Minibinder variants against a Methyloceanibacter caenitepidi sulfotransferase family protein

The target is a sulfotransferase family protein from Methyloceanibacter caenitepidi.

Target sequence: MLDPFSDVRSKTPPPAPWLHHHAGADLIEAGMKETGRNPDDYVFFTTIRNPWARVFSAYKFGLKNSNSTWHAPAVSEGSVNGFVQHPHVIGKMRGHTLESKTTKRVKIFRIEDQGDEMLTLASSVVGAPLSLPYVNTTEDSRYADAFTEANAIGLVAEIFASDIAFAGYSF

Starting binder: MKLPEGVILAFNYTNSKGEDVFAVIYFLKDGDYTAFAYIQDKDGKITSKDYEDMTDEERQEIKNVLDNSLPEEWIFLLPKQ

The two are predicted to dock like this:
Amino acid sequence: MLDPFSDVRSKTPPPAPWLHHHAGADLIEAGMKETGRNPDDYVFFTTIRNPWARVFSAYKFGLKNSNSTWHAPAVSEGSVNGFVQHPHVIGKMRGHTLESKTTKRVKIFRIEDQGDEMLTLASSVVGAPLSLPYVNTTEDSRYADAFTEANAIGLVAEIFASDIAFAGYSF
Amino acid sequence: MKLPEGVILAFNYTNSKGEDVFAVIYFLKDGDYTAFAYIQDKDGKITSKDYEDMTDEERQEIKNVLDNSLPEEWIFLLPKQ
């Protein structure tokens, strides 16, 4: 299998405690072009979620899973308000924003209410039924009870500004 | 996960060593897949591995991420007919 990403590995990382170069659709497209693959032969898509629900889900996942990257911040902070302000969490979340992972080529679906539309399109493109793994998001809608500090609510909005602008999310 | 042959899935995760991984999964026949990964260590150094060069533990981590991650963490590439 060819290495479609060899030319992008040297990009300068930001100074955070951990940093992944924004390994999104732009990296995939660059690698395709370098190996003679045409991005136009593919349909690119991703999903997004209400950013406060997403952060709350990560916090709950961290509490339950001692091997998760979210575990130590979740336990040490003891609330989603503290969790989102933890430097490790901030750094990871900035790498997962819509701006970080997409180009104009990427179709974007809201997981809350566009799942059927997404699966219909995907199945049509590949000519076969498609299913995606579903990770349980029970109680994600209860994020509003868990976020009690204006600065934490505001920080999530700052981090996920591109997601909010695209999809019209609000707290 | 059941995706058709030729589908490409890309995602980021943090492995058990605390390293940041960008994985690209190439789906094969009958639900099999192969993979390629960029790995960035805590010092920012980036290396890469083909699936053949991964340990059983690294391969199991990819499988666990595929089985337990949310779709918003992924980019899907669907080959046109």

All structures and changes in binding described here are computational predictions, and none has been checked by measurement.

The first candidate, D50V + L77V, scores about level with the starting binder. Val77 keeps the strand's contacts with target Ile28, Tyr42 and Phe44 but no longer reaches Met32. Val50 meets target Asp3, where the aspartate only grazed target Met1. The starting binder remains the current lead.

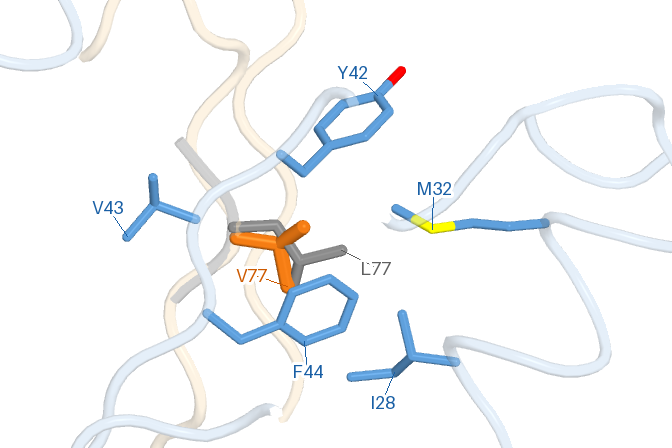
L77V among target Ile28, Met32, Tyr42 and Phe44, with the old side chain gray, the new one orange and target residues blue. Here and below, any dashes link polar atoms that lie close in one sampled model; only those that persist from model to model count as bonds in the text.

G6V is predicted to weaken binding. The glycine has no stable partner, and the valine reaches target Leu132, but the binder shifts and loses contacts with target Leu130, Tyr42 and Ile28. There may be too little room for a side chain here in the original pose.

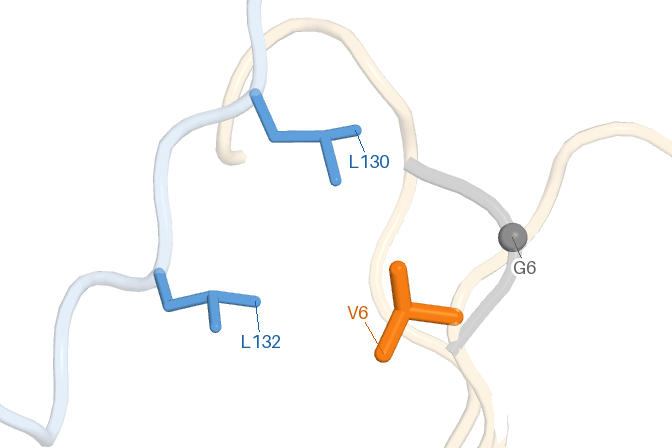
G6V near target Leu130 and Leu132, with the old binder laid onto the new pose.

With P4G + G6F + T14N + Q81L, computed binding goes down. Gly4 only skims target Val126 and Leu130, against which the proline rested, and Asn14 loses the threonine's hydrogen bond to target Lys92. Phe6 finds target Val8 in a shifted pose, while position 81 stays loosely engaged. The loss cannot be assigned to any one substitution.

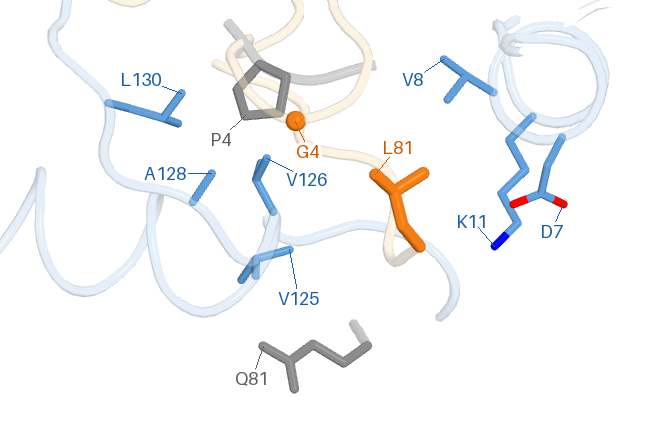
P4G and Q81L with target Val8, Val125, Val126 and Leu130.

D20V is predicted to be harmless. It removes a salt bridge to target Lys92, and the valine finds no lasting partner, which suggests that this charge pair contributes little. The substitution is not kept.

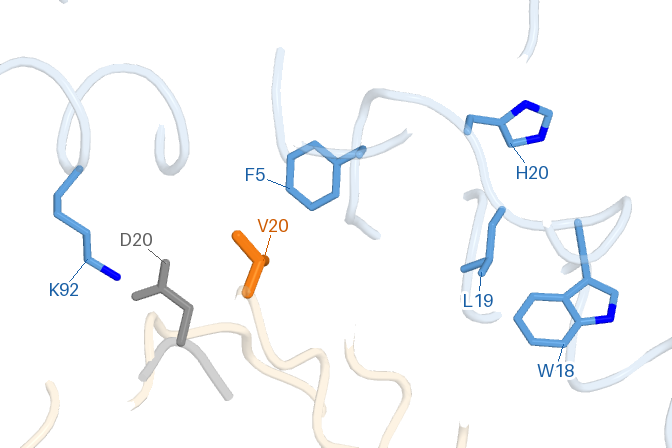
D20V with target Trp18, His20 and Lys92.

T14Q + P71N + E72Y + L78M scores far below the current lead. The binder cannot be placed reliably, so its new contacts are unknown. In the current lead, Thr14 hydrogen bonds to target Lys92, Pro71 touches target Ile111, Glu72 pairs with target Arg49, and Leu78 sits among target Phe45, Ala122, Val125 and Val126. Losing the acid beside an arginine is one plausible cost among several.

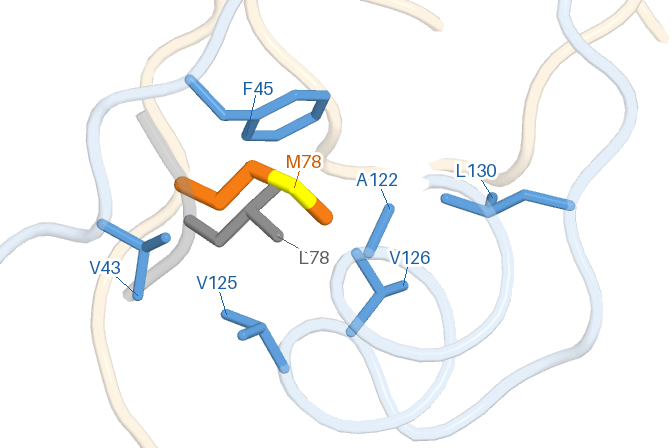
L78M with target Phe45, Ala122, Val125 and Val126.

L70R + P71I is predicted to strengthen binding and becomes the current lead. Ile71 trades the proline's contact with target Ile111 for Thr47, Met118 and Leu132, a largely nonpolar patch suited to a branched hydrocarbon. Where the leucine made only glancing contact, Arg70 hydrogen bonds to target Ser57, although it also brings a positive charge close to target Arg49. This candidate does not separate the two effects.

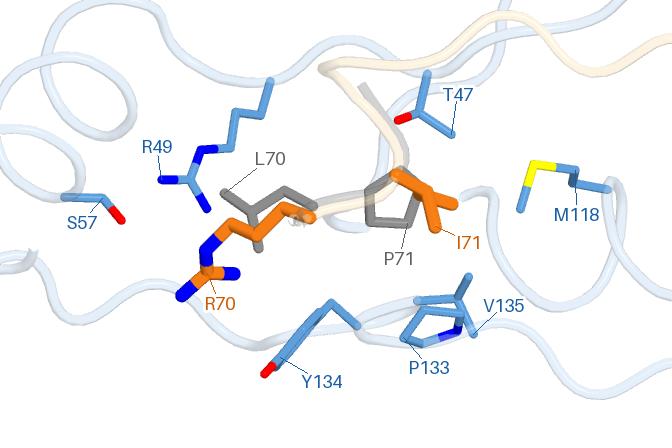
L70R and P71I with target Thr47, Arg49, Ser57 and Met118.

Computed binding goes up with V24L, which is carried forward. Val24 has no stable target contact in the current lead, whereas the longer leucine reaches Ile28, Gly31 and Met32 on a target helix. Binder Tyr26 and Phe36 also gain contacts there, with target Thr35 and Gly31. The extra carbon probably fills a gap between the binder's sheet and this helix.

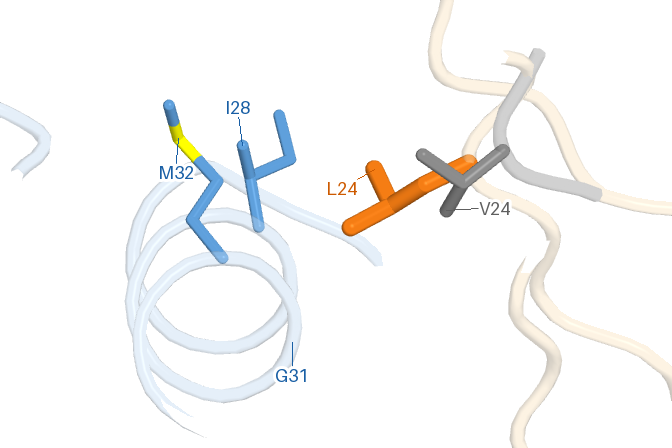
V24L with target Ile28, Gly31 and Met32.

P4L + Y38L is predicted to be very harmful. Leu4 loses the proline's contact with target Leu130. Tyr38 lies against target Phe5, Trp18 and Leu27 and hydrogen bonds to the backbone of Ala30 and Gly31. Leu38 still touches target Trp18 and the helix but has no hydroxyl for those bonds, and the pose moves. Either substitution could be responsible.

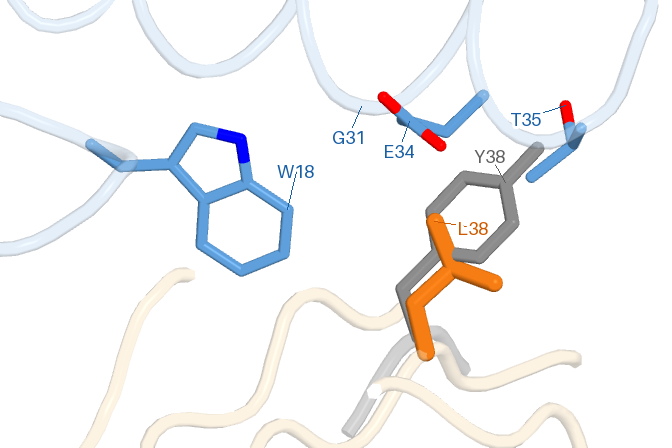
Y38L with target Trp18, Gly31, Glu34 and Thr35, with the old binder overlaid on the new pose.

R70L leaves computed binding about where it was, and the current lead keeps its arginine. The leucine rests against target Ser57 and Ala58, giving up the hydrogen bond but also removing the like charge near target Arg49. Since this reversal makes so little difference, the earlier gain from L70R + P71I probably comes from Ile71.

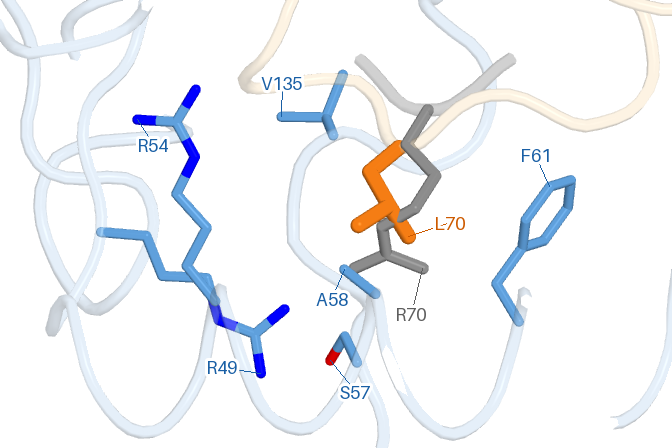
R70L with target Arg49, Ser57, Ala58 and Phe61.

N12Q + T14M + E72Q + L78M scores below the current lead. Met14 cannot keep the hydrogen bond to target Lys92, and neutral Gln72 loses the salt bridge to target Arg49. Met78 preserves the backbone pairing with target Val43 but drops the contact with Ala122, while position 12 stays marginal. The lost polar pairs and a looser fit at 78 may all contribute.

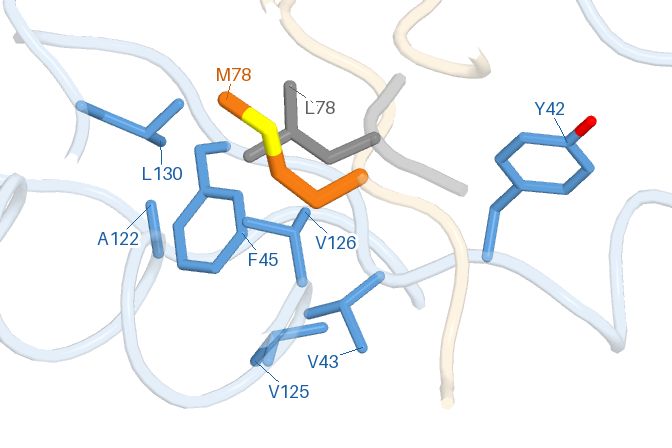
L78M with target Val43, Phe45, Ala122 and Val126.

I46V is predicted to be harmless and is not adopted. The shorter side chain falls out of contact with target Trp18, so that contact appears dispensable.

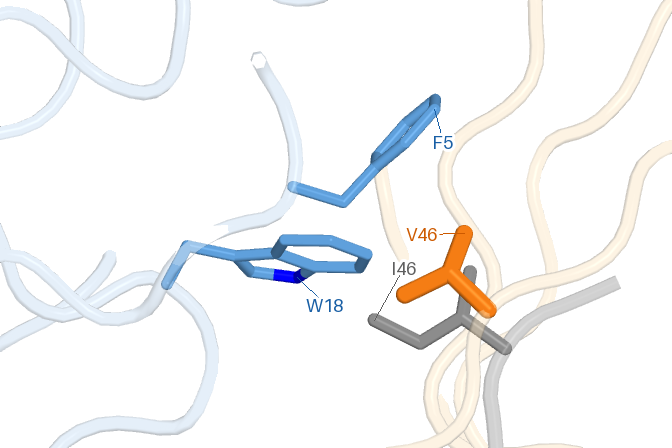
I46V with target Phe5 and Trp18.

Computed binding goes down sharply with F36R + I75Q + L78W + K80H, and no dependable model of the complex emerges. Polar side chains replace Phe36, which covers target Gly31, Glu34 and Thr35, and Ile75, which touches target Ile28 and Lys101. Tryptophan may be too bulky for the leucine's site beside target Phe45, and histidine replaces a lysine lying along target Asp41 to Val43. Any of these could disrupt the interface.

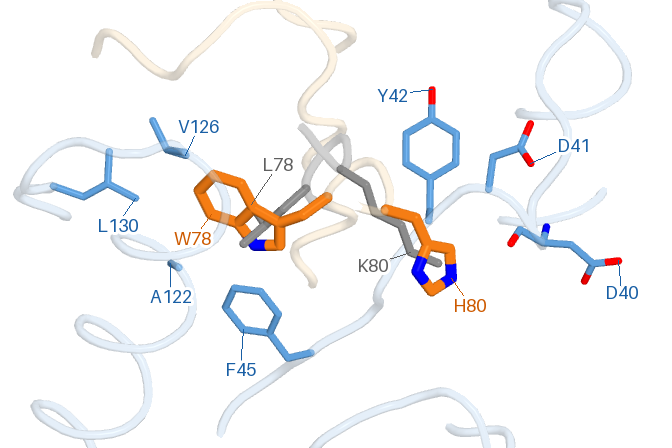
L78W and K80H with target Asp41, Tyr42, Phe45 and Val126.

V7M + Q81I is predicted to weaken binding greatly. Met7 reaches target Phe45, where the valine only brushed target Val126. Ile81 loses the glutamine's hydrogen bond to the backbone of target Val126, and the binder shifts. Crowding at 7 and the lost polar contact at 81 are both possible causes.

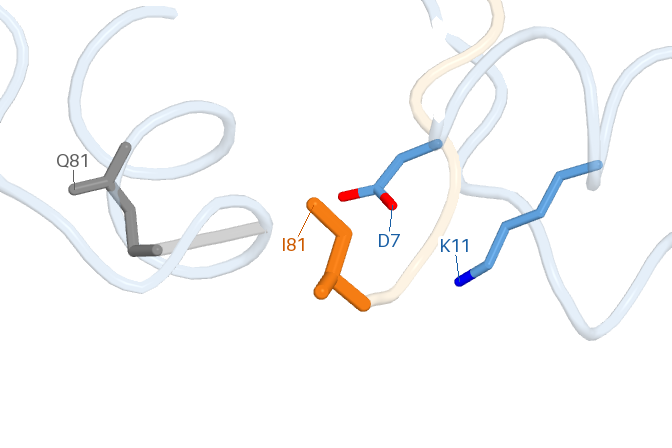
Q81I with target Asp7 and Lys11, with the old binder superposed on the new pose.

D50E + L77Y scores far below the current lead. Glu50 gains a salt bridge to target Arg9 that the aspartate lacked. Tyr77 stays against target Ile28, Tyr42 and Phe44 but loses Met32. Valine lost that same contact without penalty in the first candidate, so the contacts alone do not explain the drop, though the bulky ring may fit poorly.

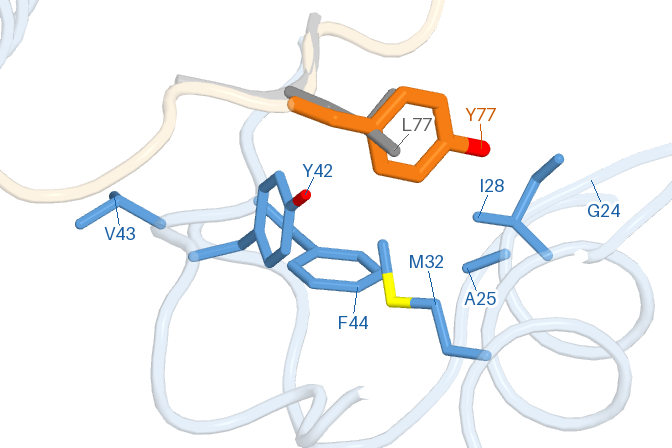
L77Y with target Ile28, Met32, Tyr42 and Phe44.

Q81E on its own is predicted to be very harmful. Gln81 touches target Val126 and hydrogen bonds to its backbone, while glutamate holds no steady contact. The pose shifts, and binder Leu24 leaves target Ile28 and Gly31. Like isoleucine and leucine, glutamate lacks a side-chain hydrogen bond donor, which may be what this position needs.

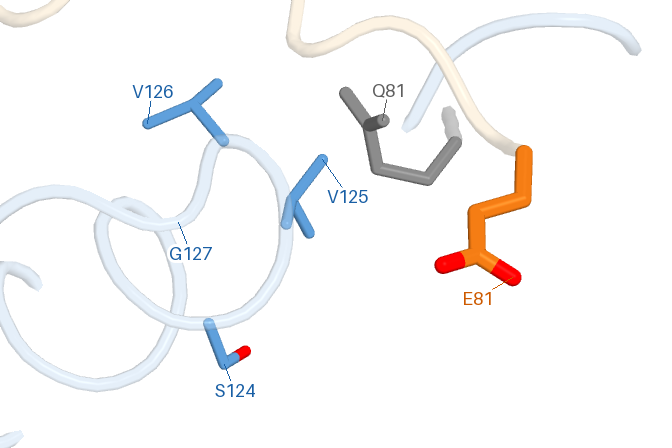
Q81E with target Ser124, Val125, Val126 and Gly127.

With L77V alone, computed binding is essentially unchanged, and the current lead stands. The valine keeps target Met32, Tyr42 and Phe44 and this time gives up Ile28. The site seems to tolerate a smaller aliphatic side chain.

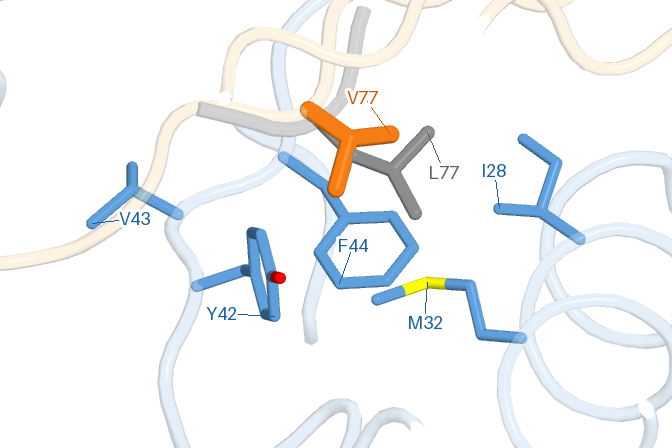
L77V with target Ile28, Met32, Tyr42 and Phe44.

Y38N + I75H sends computed binding far down. Asn38 retains none of the tyrosine's contacts with target Trp18 and the nearby helix, while His75 keeps target Ile28 but loses Lys101. The binder moves, and its Leu24, Tyr26 and Phe36 each lose a helix contact. This fits a need for the large ring at 38, although His75 may share the blame.

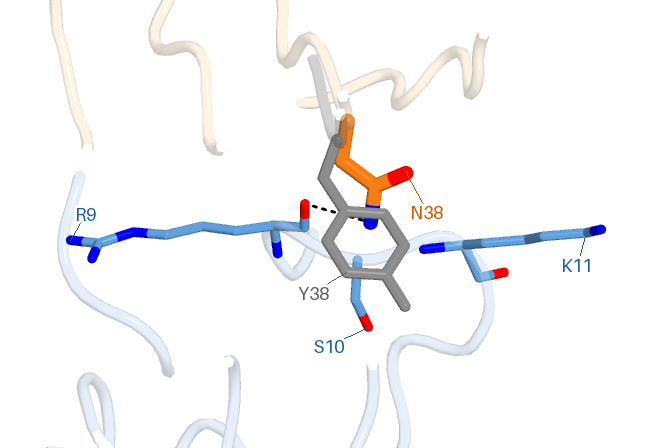
Y38N with target Arg9, Ser10 and Lys11, with the old binder laid onto the new pose.

Y26E + I46V + D50Y + R70L is predicted to be helpful and becomes the current lead. Glu26 exchanges the tyrosine's hydrogen bond to target Thr35 for a salt bridge with Arg37. Tyr50 lies against target Arg9, where the aspartate had almost no contact. Val46 touches target Pro14 and Trp18, and Leu70 meets target Ala58 without placing a charge near Arg49. I46V and R70L were each neutral alone, so Y26E and D50Y are likelier sources of the gain, but neither is isolated.

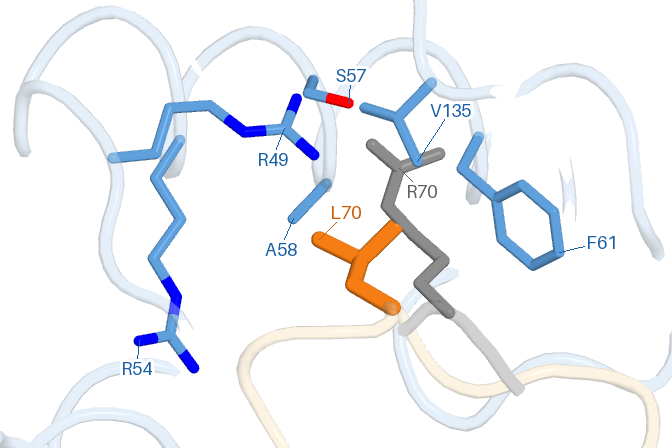
R70L with target Arg49, Arg54, Ser57 and Ala58.

This last candidate is the best overall and scores far above the starting binder, from which it differs by V24L + Y26E + I46V + D50Y + P71I. Its interface is modelled with confidence.

Final binder: MKLPEGVILAFNYTNSKGEDVFALIEFLKDGDYTAFAYIQDKDGKVTSKYYEDMTDEERQEIKNVLDNSLIEEWIFLLPKQ

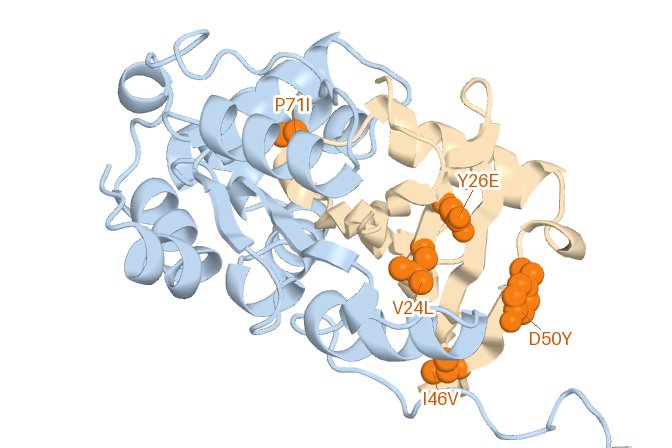
The whole final complex, with the target pale blue, the binder pale orange and the side chains that differ from the start as orange spheres.

The predictions favor a binder whose residues 74 to 80 pair backbone to backbone along target Asp41 to Thr46, with hydrophobic side chains on both faces of the strand. Binder Ile75 and Leu77 cover target Ile28, Met32, Tyr42 and Phe44, while binder Phe76 and Leu78 cover target Phe45 and its nonpolar neighbors. Position 77 accepts leucine or valine. At one end of this strand the predictions favor Gln81 against the backbone of target Val126. At the other they appear to favor a branched hydrophobic residue at 71 and an acid at 72 facing target Arg49.

Across the target helix around Gly31, the best-supported gain is leucine at binder position 24, alongside the aromatic Phe36 and Tyr38. The best design also has an acid at 26 facing target Arg37 and a tyrosine at 50 against target Arg9. Binder positions 20, 46 and 70 tolerate the substitutions tried.

The clearest things to avoid are valine in place of binder Gly6 and glutamate in place of Gln81. Larger rings at 77 or 78 and replacements of binder Pro4, Thr14, Tyr38, Glu72 or Ile75 also accompany weaker predicted binding, though only in candidates carrying several substitutions.